# Fitting a minibinder to the KH domain of ribosomal protein uS3

The surface covered by this binder consisted of an exposed β-strand, bearing both hydrophobic and charged side chains, and a largely nonpolar helix face beside it. It belonged to the type-2 KH domain of small ribosomal subunit protein uS3 from *Syntrophus aciditrophicus*.

Target sequence: IRGYLKKKLYHAGISHIDIERAVNKAKVNIYAARPGIIIGKKGAEIEKLKKELENVSSSEIIINILEVR

Starting binder, 77 residues: SVIIIRISSVDPELLLIGVLLKPILEGLYGMPVRVVVPSKRRMRKSLEEHLKRDPANRKFIKFILKNYDEIVEPENN

Predicted structure:
């Protein structure tokens, strides 16, 4: 799982990440040059990342993938 | 060339998320990753209080506290 996620993140070209509190949720805003790579065909990659992050947070994790031009 | 992870408040759960991501991104891009918080002092206090309430992450939280000045940076100058 970890190796697979690293390959997806590498190809996406991440520039920065903002992490903020929403009501009862933690928002992880990932800014990437190629956001579609992180999203994947069915969103399964996002769910894997979300589960990994939820191991350290009691709040629901919302992951937003945003394009950096 | 550095990747910035910005934590927008002194919420300790947000810090745990950011610190978890730091080594993953450093390994992937081979670049320094900085975890930036609004206030190092207030975040450390919040994290110390959180340690009492989160036994599942006790080791991770203790690791962060032990290496706090190396892991966590203040936002801005």
């Amino acid at each position: 799982i970890r190796g697979y996620l690293k390959k997806k993140l590498y190809h996406a070209g991440i520039s920065h990440i903002d992490i903020e509190r929403a009501v009862n949720k933690a928002k992880v805003n990932i800014y990437a040059a190629r956001p579609g790579i992180i999203i994947g065909k069915k969103g399964a990659e996002i769910e894997k990342l979300k589960k990994e992050l939820e191991n350290v947070s009691s709040s629901e994790i919302i992951i937003n993938i945003l394009e950096v031009r | 060339s550095v990747i910035i992870i910005r934590i927008s408040s002194v919420d300790p759960e947000l810090l745990l998320i950011g610190v978890l991501l730091k080594p993953i991104l450093e390994g992937l891009y081979g670049m320094p990753v900085r975890v930036v918080v609004p206030s190092k002092r207030r975040m450390r206090k919040s994290l110390e209080e959180h340690l009492k309430r989160d036994p599942a992450n006790r080791k991770f939280i203790k690791f962060i506290l032990k290496n706090y000045d190396e892991i966590v940076e203040p936002e801005n100058n």

The binder's first strand paired with the target strand at Ile17 and Ile19, while its first helix lay across target Ile19, Leu53 and Val56. Every verdict on binding came from a computed assessment of a predicted structure, and nothing was measured.

Each step mutated the baseline, the best design up to that point, and was compared with it. Residues belong to the binder unless assigned to the target.

## 1. Ile3 and Glu13

With tyrosine in place of Ile3 and arginine in place of Glu13, the modelled interface deteriorated. Glu13, on the first helix, had formed a salt bridge with target Arg21 and hydrogen bonds with target Ser57, Ser58 and Ser59. Arginine lost these and brought a positive charge near target Arg21. Repulsion was a plausible cause, although the tyrosine, which only grazed the target from the first strand, could have contributed.

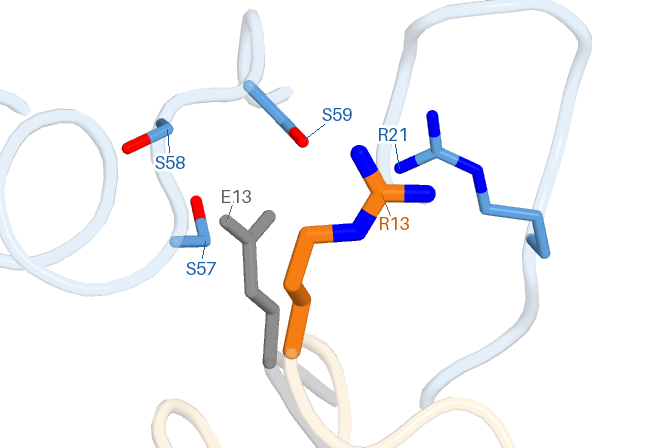
Arginine (new, orange) in place of Glu13 (old, gray), with target Arg21, Ser57, Ser58 and Ser59 in blue. Dashes in these pictures mark polar contacts in a single prediction; the text goes by what most predictions agree on, which may be fewer bonds.

## 2. Leu14 and Gly18

Histidine in place of Leu14, together with leucine in place of Gly18, greatly reduced predicted binding. Both positions lay on the first helix, where Leu14 had nestled against target Ile19, Glu20, Arg21 and Ala26, and Gly18 had just reached target Ile19. The variant could not be placed reliably, and this step did not separate the two effects.

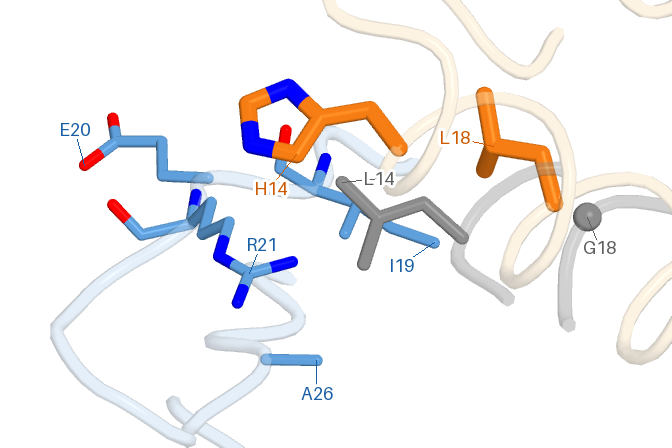
Histidine in place of Leu14 and leucine in place of Gly18, with target Ile19, Glu20, Arg21 and Ala26.

## 3. Leu14 and Asp54

The pairing of alanine in place of Leu14 with leucine in place of Asp54 was computed to be strongly unfavorable. Alanine kept only a glancing contact with target Ile19, while loop position 54 lost a marginal one with target Val56. The missing leucine packing seemed the likelier cause, though neither mutation was tested alone.

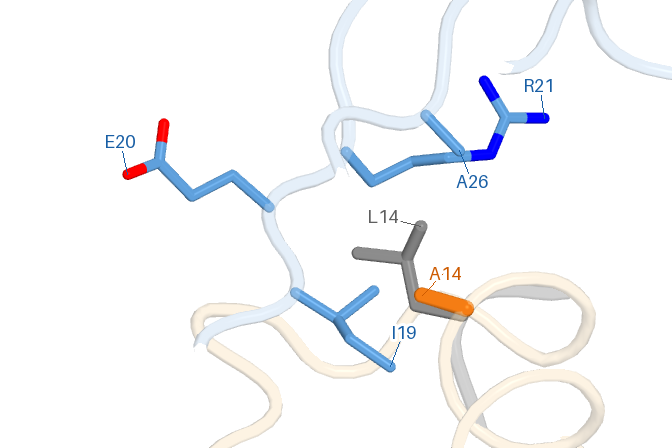
Alanine in place of Leu14, with target Ile19, Glu20, Arg21 and Ala26.

## 4. Leu14

Given tryptophan in place of Leu14, the binder was predicted to bind far more weakly. No dependable arrangement of the complex emerged. Tryptophan is also hydrophobic, so its rings were probably too large for the space between target Ile19 and Arg21.

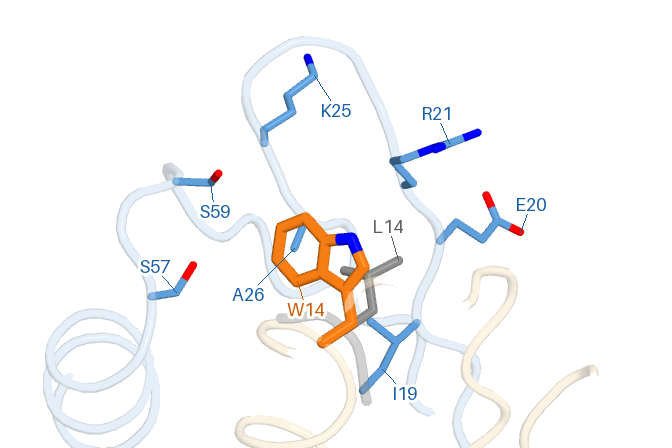
Tryptophan in place of Leu14, with target residues including Ile19, Arg21 and Ala26.

## 5. Gly18

Tyrosine in place of Gly18 was predicted to be very harmful. The binder's position became uncertain, leaving no new contacts to interpret. Glycine, having no side chain, may have let the helix approach target Ile19 more closely than an aromatic ring would allow.

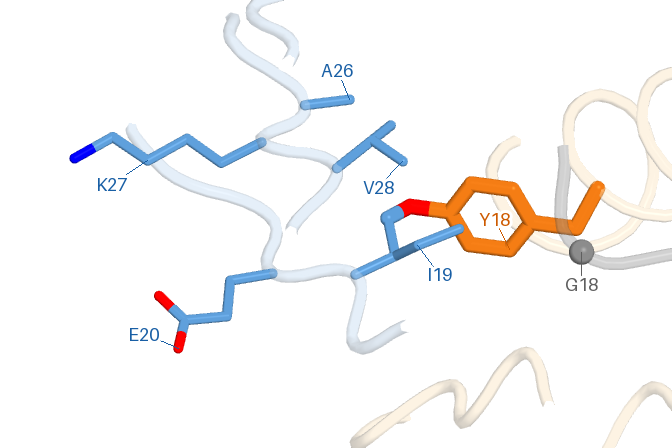
Tyrosine in place of Gly18, with target residues including Ile19, Ala26 and Val28.

## 6. Leu16

Valine in place of Leu16 left predicted binding essentially unchanged, and the baseline was kept. From the first helix, either side chain rested against target Val56, suggesting that a shorter hydrophobic group sufficed.

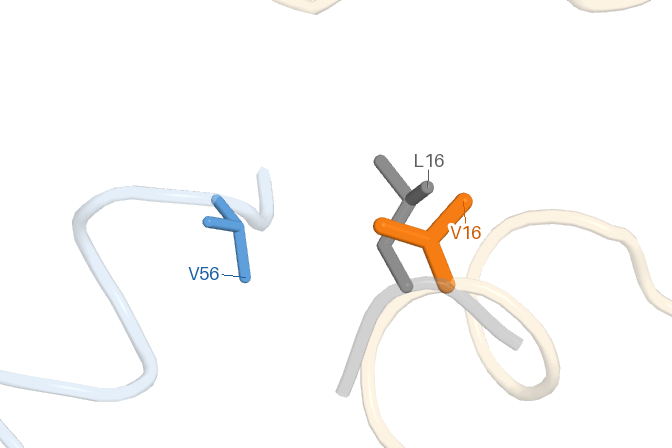
Valine in place of Leu16, with target Val56.

## 7. Asn57

Tyrosine in place of Asn57 was computed to be about neutral and was not retained. The loop asparagine had only brushed target Asn55 and Val56. Tyrosine lay against target Val56 and Ser57 and hydrogen-bonded to the target backbone at Ser57 and Ser58. These added contacts brought no clear predicted gain.

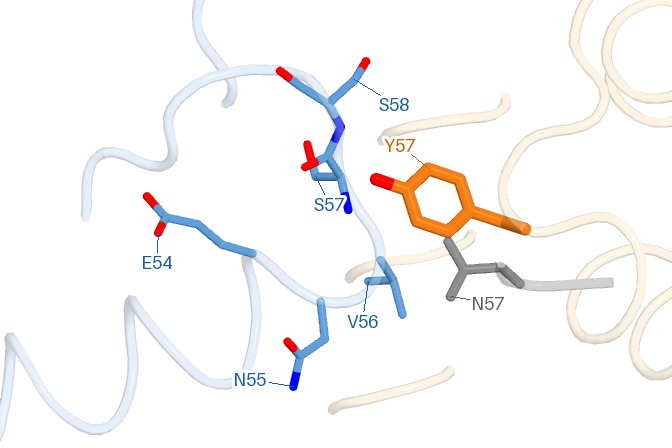
Tyrosine in place of Asn57, with target residues Glu54 through Ser58.

## 8. Glu13

Histidine in place of Glu13 was predicted to be harmless, though it did not displace the baseline. The salt bridge to target Arg21 and the hydrogen bonds to the target serines gave way to faint contacts. Those bonds thus appeared dispensable, pointing to charge repulsion or the accompanying tyrosine as the problem in step 1.

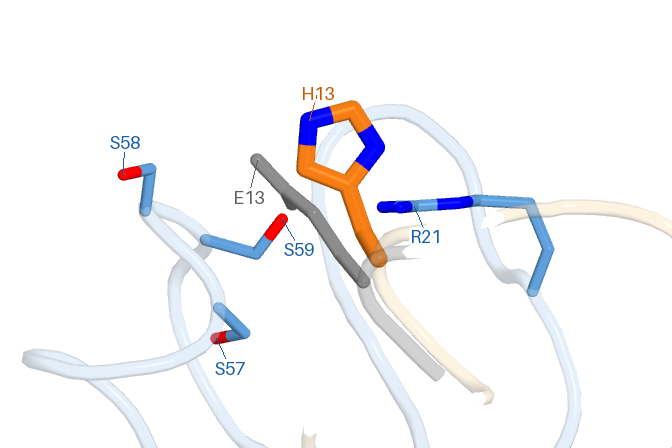
Histidine in place of Glu13, with target Arg21, Ser57, Ser58 and Ser59.

## 9. Ile5 and Arg6

With phenylalanine in place of Ile5 and lysine in place of Arg6, the modelled interface deteriorated sharply. In the paired strand, Ile5 had leaned on target Ile17 and Ile19, while Arg6 had supplied backbone hydrogen bonds and a salt bridge to target Asp18. The variant had no trustworthy placement. The bulkier ring may have disturbed the pairing, but lysine's share was unknown.

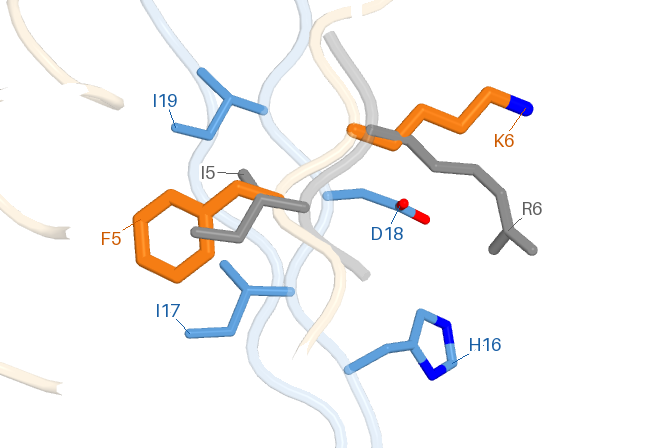
Phenylalanine in place of Ile5 and lysine in place of Arg6, with target His16 through Ile19.

## 10. Ile17

Glutamate in place of the binder's Ile17 severely reduced predicted binding. The isoleucine had reached from the first helix to target Ile19, Leu53, Ser57 and Ile61. No reliable complex was obtained with glutamate, probably because burying a charge in such a nonpolar patch is costly.

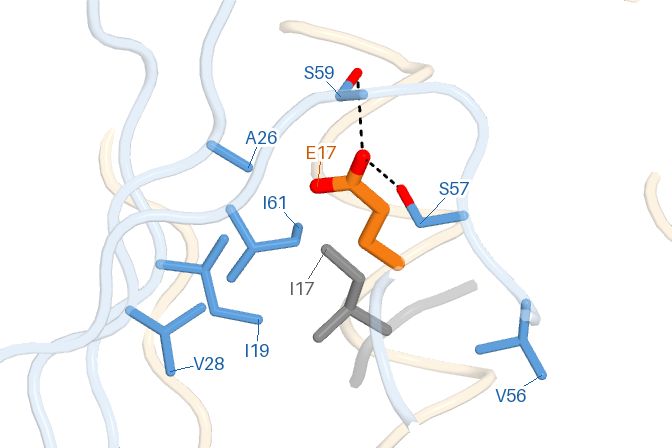
Glutamate in place of binder Ile17, with target residues including Ile19, Val56, Ser57 and Ile61.

## 11. Gly18

Leucine in place of Gly18, this time alone, was computed to be highly unfavorable. As with tyrosine, the binder's placement was uncertain, consistent with crowding near target Ile19. This mutation could account for step 2 by itself, so the effect of histidine at position 14 remained unknown.

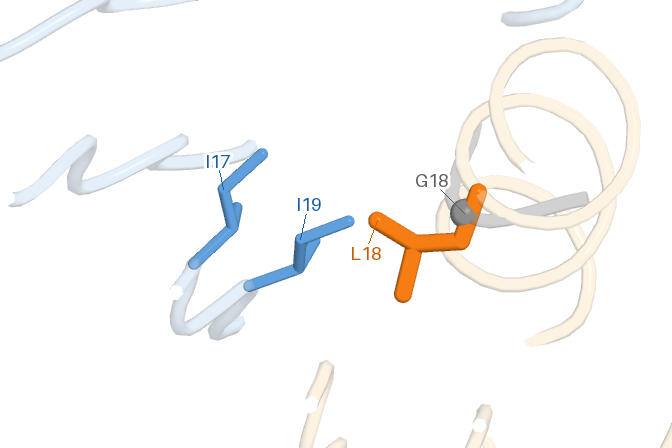
Leucine in place of Gly18, overlaid on the baseline's pose, with target Ile17 and Ile19.

## 12. Leu14

With glutamate in place of Leu14, the binder was predicted to bind more weakly. Glutamate still lay against target Ile19, Glu20 and Arg21 and added a hydrogen bond to that arginine's backbone, but it lost the packing against target Ala26. The penalty was milder than in the other variants at this position, suggesting that roughly leucine-like size preserved part of the fit.

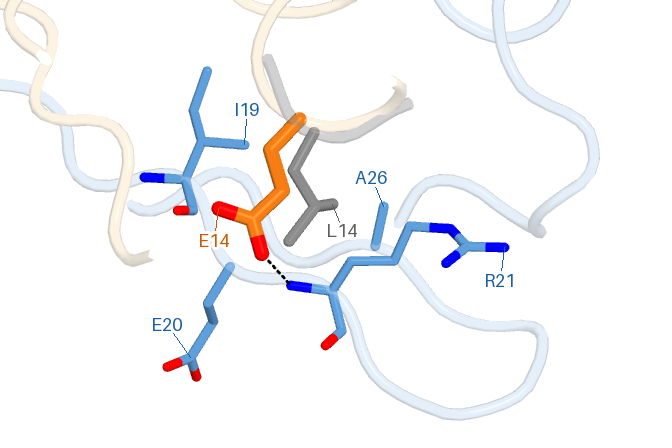
Glutamate in place of Leu14, with target Ile19, Glu20, Arg21 and Ala26.

## 13. Leu16

Alanine in place of Leu16 made no appreciable difference to predicted binding. Even a methyl group maintained contact with target Val56, so size appeared to matter little here. The starting design remained the baseline.

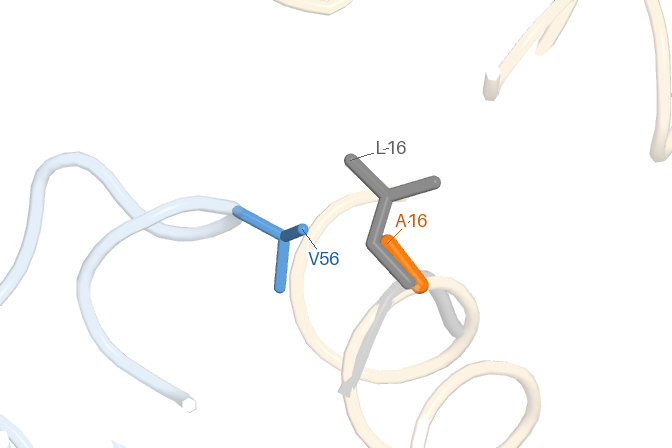
Alanine in place of Leu16, with target Val56.

## 14. Val33

With alanine in place of Val33, the modelled interface improved, and this variant became the baseline. Neither residue, on the second strand, made lasting contact with the target. Elsewhere, Ile3 gained packing against target Ile14 and Ile17, and Leu21 against target Ile17. Leu28 lost contact with target Lys6 and Tyr10, and Tyr29 lost a hydrogen bond to the backbone of target Leu9. The smaller side chain may have let the binder settle differently, but the contacts offered no direct explanation.

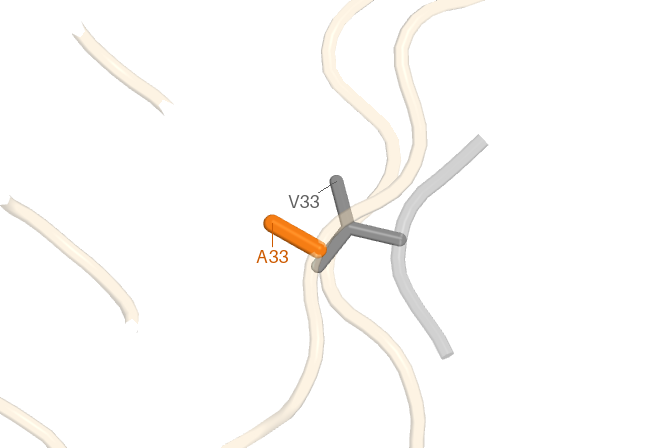
Alanine in place of Val33, with no target residue near enough to be drawn.

## 15. Leu28

Arginine in place of Leu28 was predicted to be helpful and joined Ala33 in the baseline. Leucine, on the first helix, had touched target Leu9, whereas arginine formed a salt bridge with target Glu52. That attraction presumably outweighed the nearby positive charge of target Lys48.

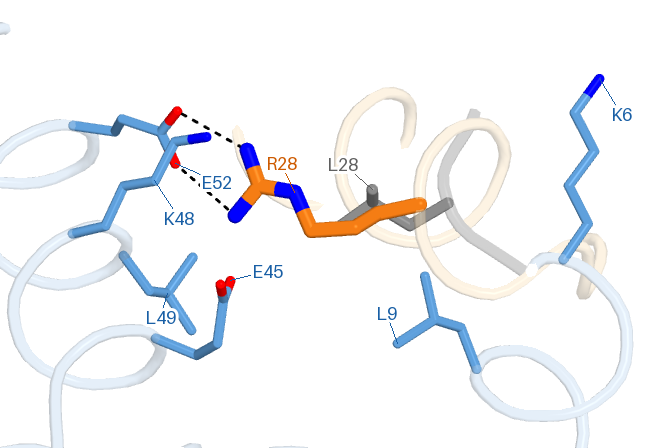
Arginine in place of Leu28, with target residues including Leu9, Lys48 and Glu52.

## 16. Ile3 and Ile4

Valine in place of Ile3 and glutamate in place of Ile4 together improved predicted binding, and both were kept. On the first strand, valine retained contact with target Ile14 and exchanged target Ile17 for His16. Glutamate preserved the backbone hydrogen bond to target Ile17, and Arg6 gained packing against target His16. Neither mutation could be credited separately.

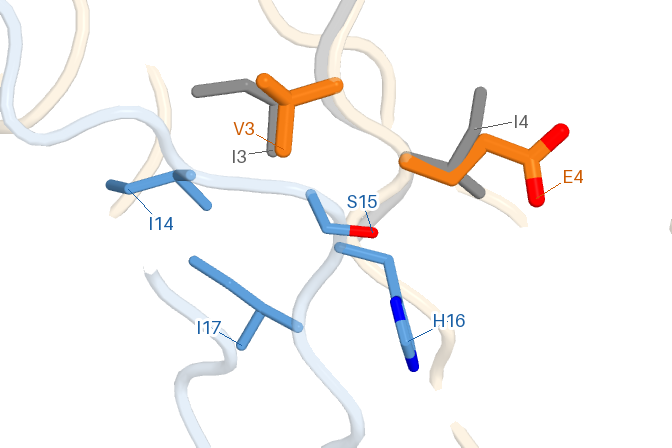
Valine in place of Ile3 and glutamate in place of Ile4, with target Ile14 through Ile17.

## The resulting design and the target's preferences

The best design carried Val3, Glu4, Arg28 and Ala33. Its interface was modelled with confidence, and it was predicted to bind far more tightly than the starting design.

Final sequence: SVVEIRISSVDPELLLIGVLLKPILEGRYGMPARVVVPSKRRMRKSLEEHLKRDPANRKFIKFILKNYDEIVEPENN

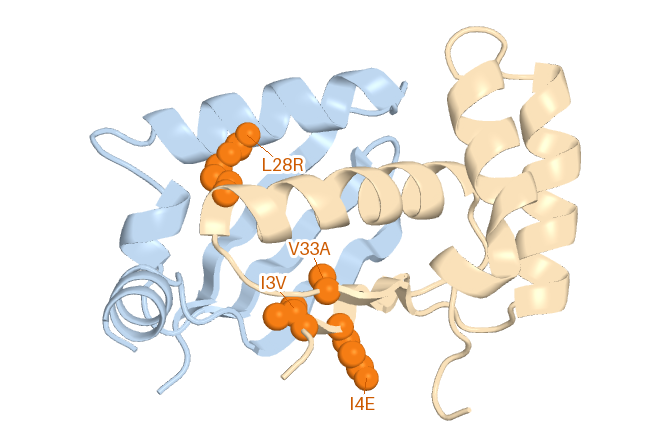
The whole final complex, with the target pale blue, the binder pale orange and side chains that differ from the start as orange spheres.

The predictions favored a binder whose strand paired with target Ile17 and Ile19 through the backbone of positions 4, 6 and 8. Along it, the best design combined Val3 and Glu4 with an aliphatic Ile5 and with Arg6 opposite target Asp18. On the helix, they favored medium-sized hydrophobic side chains at positions 14 and 17, glycine at 18, and arginine at 28 within reach of target Glu52. Away from the interface, alanine was preferred to valine at 33. Position 16 tolerated smaller nonpolar residues, 57 accepted tyrosine, and 13 accepted glutamate or histidine.

The predictions argued against bulk at position 18, a negative charge at 14 or 17, and tryptophan at 14. Less certainly, because the evidence came from paired mutations, they also disfavored alanine at 14, arginine at 13 beside target Arg21, and phenylalanine at 5 combined with lysine at 6.